# Editing a minibinder against MLP-like protein 43

The binder in this study covers a surface of MLP-like protein 43, from the legume family, where an early strand of the target lies beside a helix near the end of its chain. The strand offers backbone hydrogen bonds, and the helix presents a mix of nonpolar and polar side chains.

Target sequence: MARLQKVETNVHTKVSGEKFYDVFCNRTHLIANIFPEKIHSVEIHKGEWGTEGSIISWNYLHEGKTCECTEVVEGIERENNKVNFKVIEGDLLEHYKSFKFTLHVTPKEKGSIVHWVVQYEKQNDDIPDPYGMLQLVVEESQKIDAYLTKD

Starting 90-residue binder: SKEYEIELDGYSTIRVPAGAPERRVVVAQPKEGKKKKMSKKELEKLMKELTKELEEKLSEIDLDGLSVEIGFYVNEDGILLEVIIILTPQ

A model of the two together, with the target as the first chain:
């Protein structure tokens, strides 16, 4: 029985939701400059940044190892500050049959709430829930917020 | 299904999807100023206090058939990074 599971969290930001969403959706490559300690590169393989069906590749540090992840960008709803990143290749698929990041940014009077959902199917029951990957997108979000609110 | 919001002072808002038909894991992380290195003893005390507070708040809502587990994610430097609420259909 395949089990589709979710882990999810909210990140509170000082920056406006539109500016935060713009980085993740339209200018994703900036994240390697913003958070170089863990995000070593973000490169486009197909299409253009901020477009439905574009394919993006990440090289990142996870649990002391350099890892690779290739994603299809999908589900863009700019009016609702939504975008998904569906994993199609990389180290995550050694342990998960499917893996997808969902981003939804809700504007607030000051700042925003960034809602991350990780949806996944484990290869087997011994595979842990992806708390470390959730933490990685939380840290990315916090670094983006700090970057956009400096000076 | 009905969503409830739980507030933990100093942590991000927890949205609980009562009656979810599948296992859900909802994570709160510390807000700025709450991320700090702690001794093993300090961490155990904090986790116990958070567990008690969460159990009290969760007992006040109708989970509509979900059971609850509370977990924590601590990094190698002794910083509590995630408060984890695991919701499992009965």
């Amino acid at each position: 029985m395949a089990r589709l599971q979710k882990v999810e969290t909210n990140v509170h930001t000082k920056v406006s939701g539109e500016k935060f969403y713009d980085v993740f959706c339209n200018r994703t490559h900036l994240i390697a400059n913003i958070f170089p300690e863990k995000i070593h590169s973000v490169e486009i393989h197909k299409g253009e940044w901020g477009t439905e069906g574009s394919i993006i590749s990440w090289n990142y540090l996870h649990e002391g190892k350099t890892c690779e992840c290739t994603e299809v960008v999908e589900g863009i709803e700019r009016e609702n500050n939504k975008v998904n990143f569906k994993v199609i290749e990389g180290d995550l698929l050694e342990h998960y049959k499917s893996f997808k990041f969902t981003l939804h940014v809700t504007p607030k009077e000051k700042g925003s709430i960034v809602h991350w959902v990780v949806q996944y199917e484990k290869q087997n029951d011994d595979i842990p829930d992806p708390y470390g990957m959730l933490q990685l997108v939380v840290e990315e979000s916090q670094k983006i917020d700090a970057y956009l609110t400096k000076d | 299904s009905k969503e409830y919001e739980i507030e933990l002072d100093g942590y991000s808002t927890i949205r609980v999807p009562a009656g979810a038909p599948e296992r859900r894991v909802v994570v709160a992380q510390p807000k700025e100023g709450k991320k700090k290195k702690m001794s093993k003893k300090e961490l155990e005390k904090l986790m116990k206090e958070l567990t008690k507070e969460l159990e009290e708040k969760l007992s006040e809502i109708d989970l509509d058939g979900l059971s609850v587990e509370i977990g924590f994610y601590v990094n190698e430097d002794g910083i509590l990074l995630e408060v984890i609420i695991i919701l499992t259909p009965q």

The binder's third strand pairs with the target's strand around E8, while its fifth strand rests against the target's helix at Y131 and Q135. Each step edits the working design, meaning the best one so far, and is compared with it. All structures and binding effects here are computational predictions, with no experimental measurements behind them.

## Step 1: E22W, V27R and Y73T

With E22W, V27R and Y73T together, the binder is far less likely to bind, by the model. No reliable placement emerges for the variant. Binder V27 hydrogen-bonds through its backbone to the target's E8 and T9 and rests against target L134, a spot that may suit a long, charged arginine poorly. Binder E22 and Y73 only graze the target. The blame cannot be divided, and all three edits are dropped.

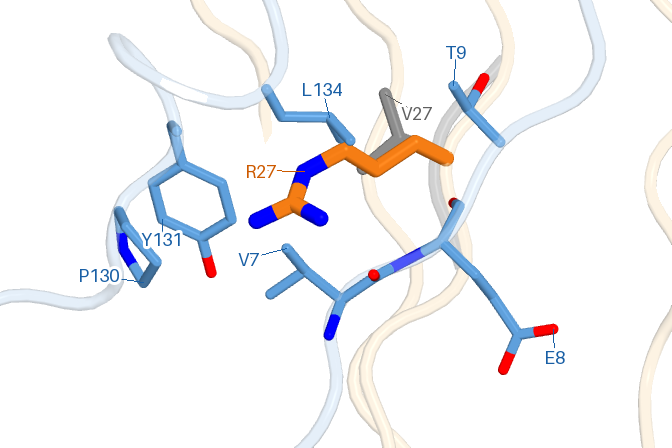
V27R laid onto the earlier pose near target E8, T9, Y131 and L134, with the old side chain gray, the new one orange and target residues blue. These views use one predicted model apiece and draw its polar contacts as dashes; some don't hold up in repeat predictions, and the text doesn't count them.

## Step 2: K35I

K35I leaves predicted affinity about the same. The lysine, in a binder loop, hydrogen-bonds to Q142 on the target's helix, whereas isoleucine makes no lasting contact. That bond appears to be worth little, but with nothing gained, K35 stays.

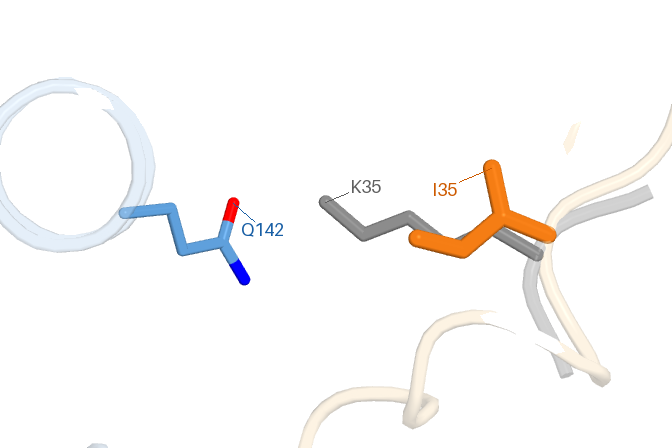
K35I beside the target's Q142.

## Step 3: V26S

Predicted affinity is lower with V26S. Valine sits in the binder's pairing strand and leans against the target's E8; with serine, the binder's position becomes uncertain. Valine's branched, nonpolar side chain favors strand geometry, so serine may both loosen the strand and give up that contact. V26 is retained.

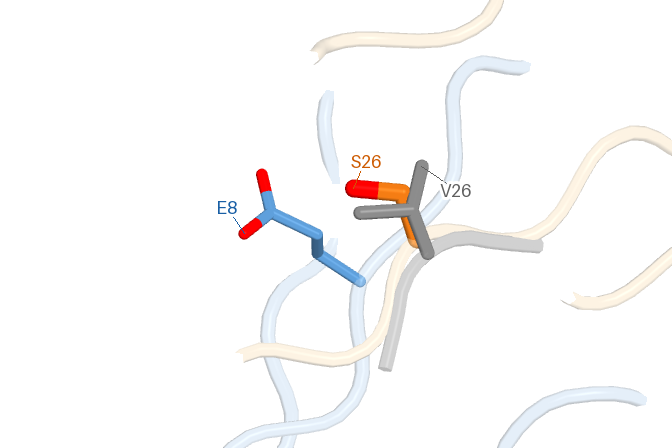
V26S next to the target's E8.

## Step 4: E22Q

E22Q makes the binder about as likely to bind as before, by the model. The glutamate lies in a binder loop and brushes the target's L4 and K6, and the similarly sized glutamine has no consistent contact. The negative charge seems dispensable, though the edit is not carried forward.

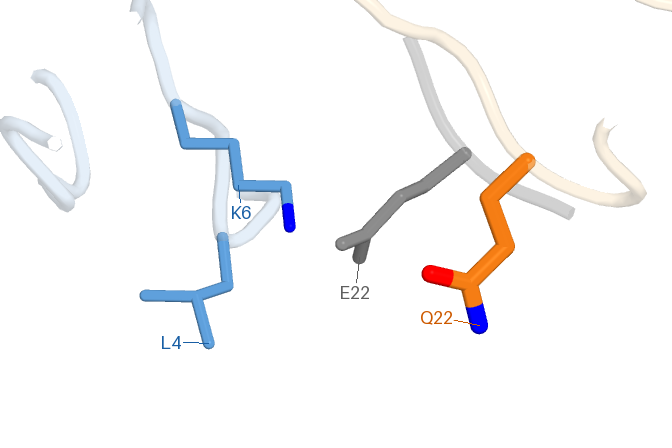
E22Q near the target's L4 and K6.

## Step 5: V26N

V26N gives a much lower predicted affinity. Valine's contact with the target's E8 gives way to a complex that cannot be placed with confidence. Like serine, asparagine is polar and less inclined than valine to form strands, which supports the same explanation. The working design keeps V26.

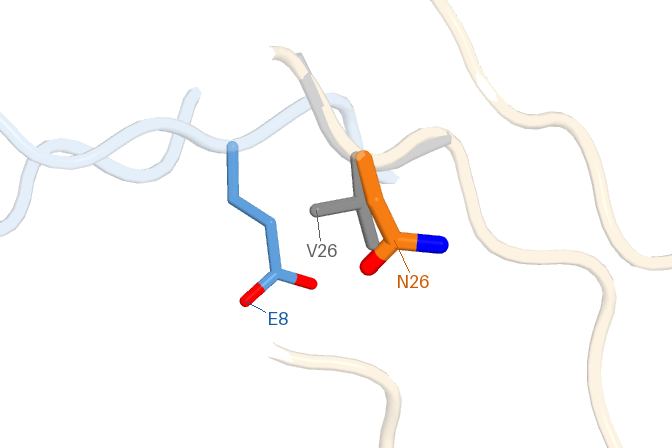
V26N laid onto the earlier pose beside the target's E8.

## Step 6: E22W

On its own, E22W makes the binder far less likely to bind, by the model. No dependable pose remains, and losing glutamate's faint contacts with target L4 and K6 hardly explains that. Since glutamine is tolerated, tryptophan's bulk may disturb the loop leading into the pairing strand. This discarded edit could account for step 1, so that step says little about V27R or Y73T.

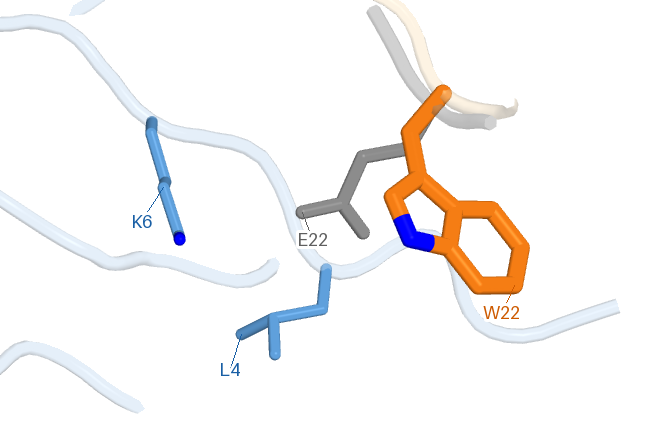
E22W laid onto the earlier pose near the target's L4 and K6.

## Step 7: R15K

With R15K, predicted affinity is higher. Arginine, on the binder's second strand, lies against the target's H115 and hydrogen-bonds to it. Lysine keeps the positive charge but only skims target N10 and I113. The contacts do not explain the gain, although a slimmer side chain may be easier to accommodate. R15K enters the working design.

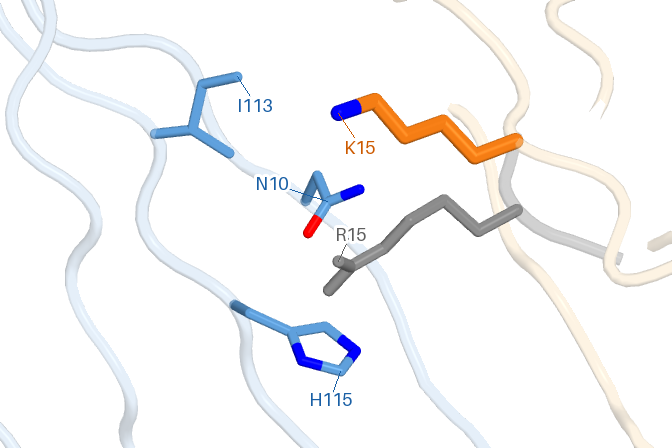
R15K with the target's N10, I113 and H115.

## Step 8: V27A

The binder is less likely to bind with V27A, by the model. Alanine preserves the backbone hydrogen bonds to the target's E8 and T9 but no longer reaches L134 on its helix. Binder E82 also loses its contact with target Y131. Strand pairing seems to work best with a nonpolar side chain filling the space toward the helix, and V27 stays.

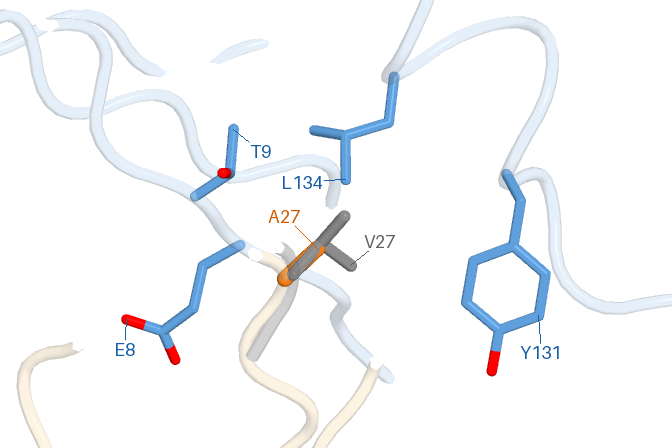
V27A among the target's E8, T9, Y131 and L134.

## Step 9: R24D, V27I and L81E

Combining R24D, V27I and L81E lowers predicted affinity sharply. The variant has no trustworthy pose to inspect. Binder R24 forms a salt bridge with the target's E8, which aspartate would be expected to repel, although target K6 is also close. V27I adds bulk near target L134, and L81E puts a charge where leucine meets target Q135. Any of these could contribute, and none is kept.

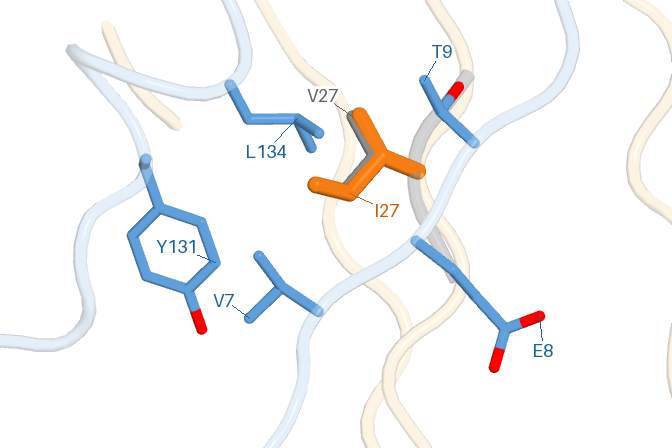
V27I laid onto the earlier pose near the target's V7, E8, T9, Y131 and L134.

## Step 10: R24K, V26I and L81P

R24K, V26I and L81P together leave the binder much less likely to bind, by the model. Its placement is again unresolved. The first two edits conserve the chemistry facing the target's K6 and E8. Proline removes a backbone hydrogen-bond donor from the binder's fifth strand, near target Q135, making it a plausible but untested cause. The set is dropped.

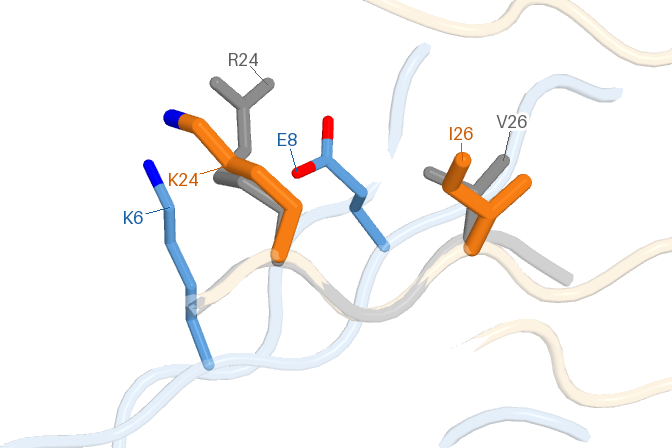
R24K and V26I laid onto the earlier pose beside the target's K6 and E8.

## Step 11: Q29F

Predicted affinity falls a long way with Q29F. In the loop after the binder's pairing strand, glutamine hydrogen-bonds to the target's T9 and lies against V138 on its helix. Phenylalanine yields no settled pose. Its ring cannot supply that hydrogen bond, which may help hold the end of the strand in place. Q29 remains.

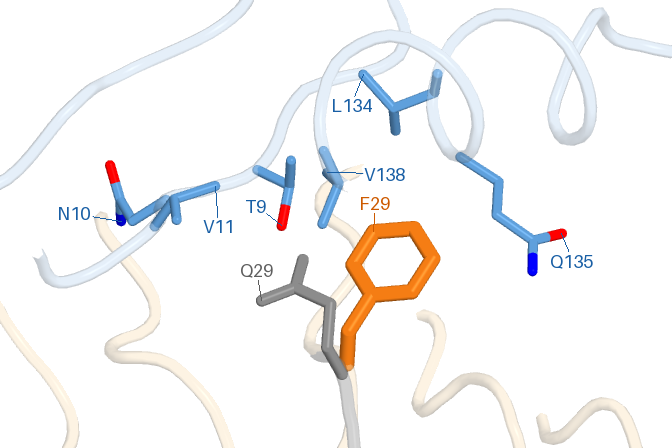
Q29F near the target's T9, N10, V11 and V138.

## Step 12: A28Q

A28Q results in lower predicted affinity. Both alanine and glutamine make only glancing contact with the target's T9 from the binder's pairing strand, so the contacts leave the drop unexplained. The larger side chain may fit less well within the binder itself. Alanine is kept.

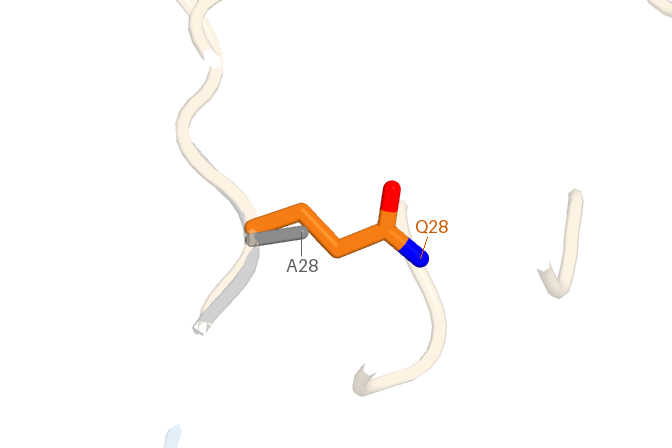
A28Q, with no target residue close enough to be drawn.

## Step 13: E32D

E32D makes the binder more likely to bind, by the model. This loop glutamate forms a salt bridge with the target's K14 in the starting design, but by now it has no persistent target contact, and neither does aspartate. The benefit may be indirect, with the shorter side chain favoring a useful loop shape. E32D joins R15K in the working design.

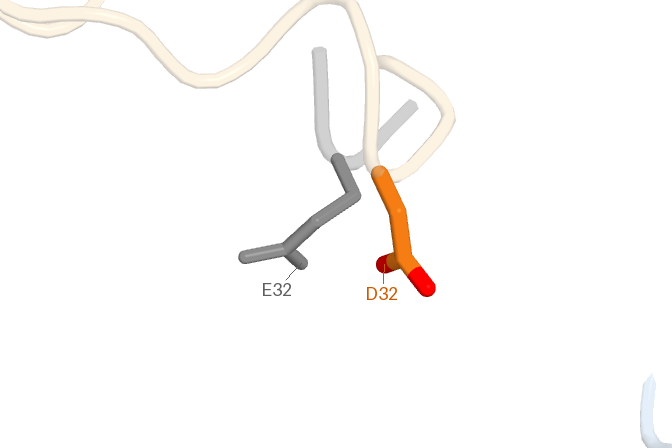
E32D, with no target residue near enough to appear.

## Step 14: Q29F with D32 in place

Tried on the updated working design, Q29F lowers predicted affinity. This time there is a pose to read: the ring rests against the target's V11 and V138, but the hydrogen bond to target T9 is gone. Binder K35 also loses its bond to target Q142, which step 2 suggests matters little. The added nonpolar contact apparently cannot replace glutamine's polar one, so Q29 stays.

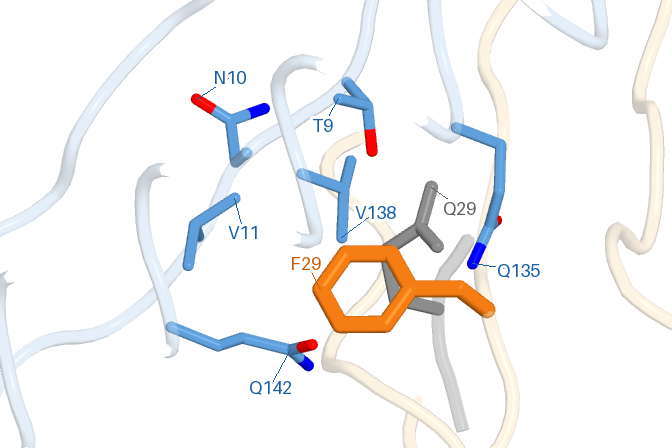
Q29F with the target's T9, V11, V138 and Q142.

## Step 15: T13S, Y73R and E82M

Predicted affinity is higher with T13S, Y73R and E82M together. Where threonine had only light contact with the target's N10 and H12, binder S13 hydrogen-bonds to both, and its loop neighbor S12 regains a bond to the backbone of target N10.

On the binder's fifth strand, M82 gives up glutamate's hydrogen bond to the backbone of target Q135 but lies along target Y131, L134 and Q135. A flexible, nonpolar chain plausibly suits this partly greasy helix face. On the fourth strand, R73 keeps tyrosine's contact with target Y131 and loses the one with G132. No edit can be credited alone, and all three are carried forward.

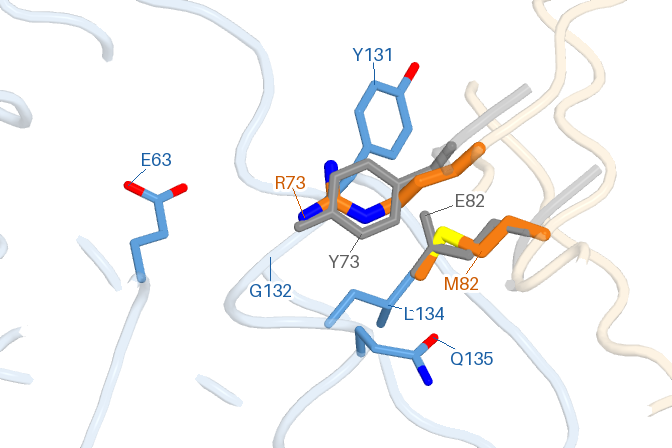
E82M and Y73R with the target's E63, Y131, G132, L134 and Q135.

## Step 16: S12P, L81Y and I86G

With S12P, L81Y and I86G, the binder is far less likely to bind, by the model. Leucine only brushed target Q135, whereas binder Y81 contacts the target's Q135, V138 and E139 and hydrogen-bonds to its Q142. Yet binder P12 trades serine's bond to target N10 for contact with H12, and binder S13 loses its bonds to both. Glycine at 86 removes a faint contact with target Y131 and may weaken the fifth strand. These losses could outweigh the tyrosine's gains, but the edits are not separated, and all are dropped.

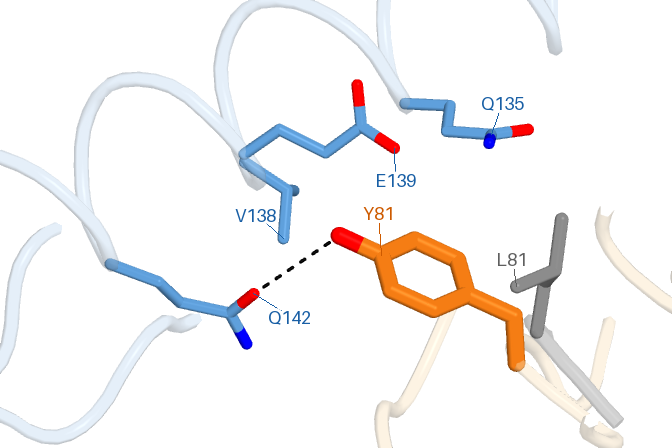
L81Y beside the target's Q135, V138, E139 and Q142.

## What this target wants from a binder

The best design is the one from step 15, carrying T13S, R15K, E32D, Y73R and E82M. Its predicted affinity is much higher than the starting design's, and its interface is modelled with confidence.

Final sequence: SKEYEIELDGYSSIKVPAGAPERRVVVAQPKDGKKKKMSKKELEKLMKELTKELEEKLSEIDLDGLSVEIGFRVNEDGILLMVIIILTPQ

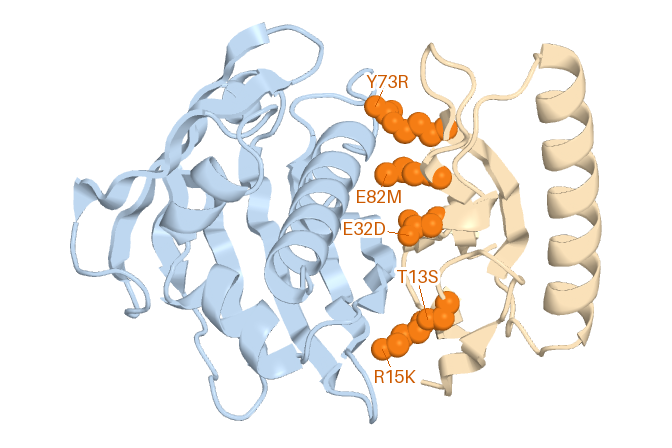
The final complex, with the target pale blue, the binder pale orange and side chains that differ from the start as orange spheres.

The predictions favor a binder strand that pairs with the target's E8 and T9 through its backbone and carries branched, nonpolar side chains. Binder V25 meets target V7 and Y131, V26 leans on target E8, and V27 reaches target L134. Binder M82, I84 and R73 extend the cover over target Y131, though their individual contributions are unknown.

Polar contacts frame this center. Binder Q29 bonds to target T9, the serines at 12 and 13 engage target N10 and H12, and binder R23 and R24 form salt bridges with target D129 and E8, respectively. Of these, only Q29 is tested alone. Lysine at binder position 15 and aspartate at 32 are also favored, for reasons the contacts leave open.

The predictions argue against tryptophan at binder position 22, serine or asparagine at 26, alanine at 27, glutamine at 28 and phenylalanine at 29. They also counsel caution with proline or glycine in the fifth strand and proline at 12, although that evidence comes only from combined edits.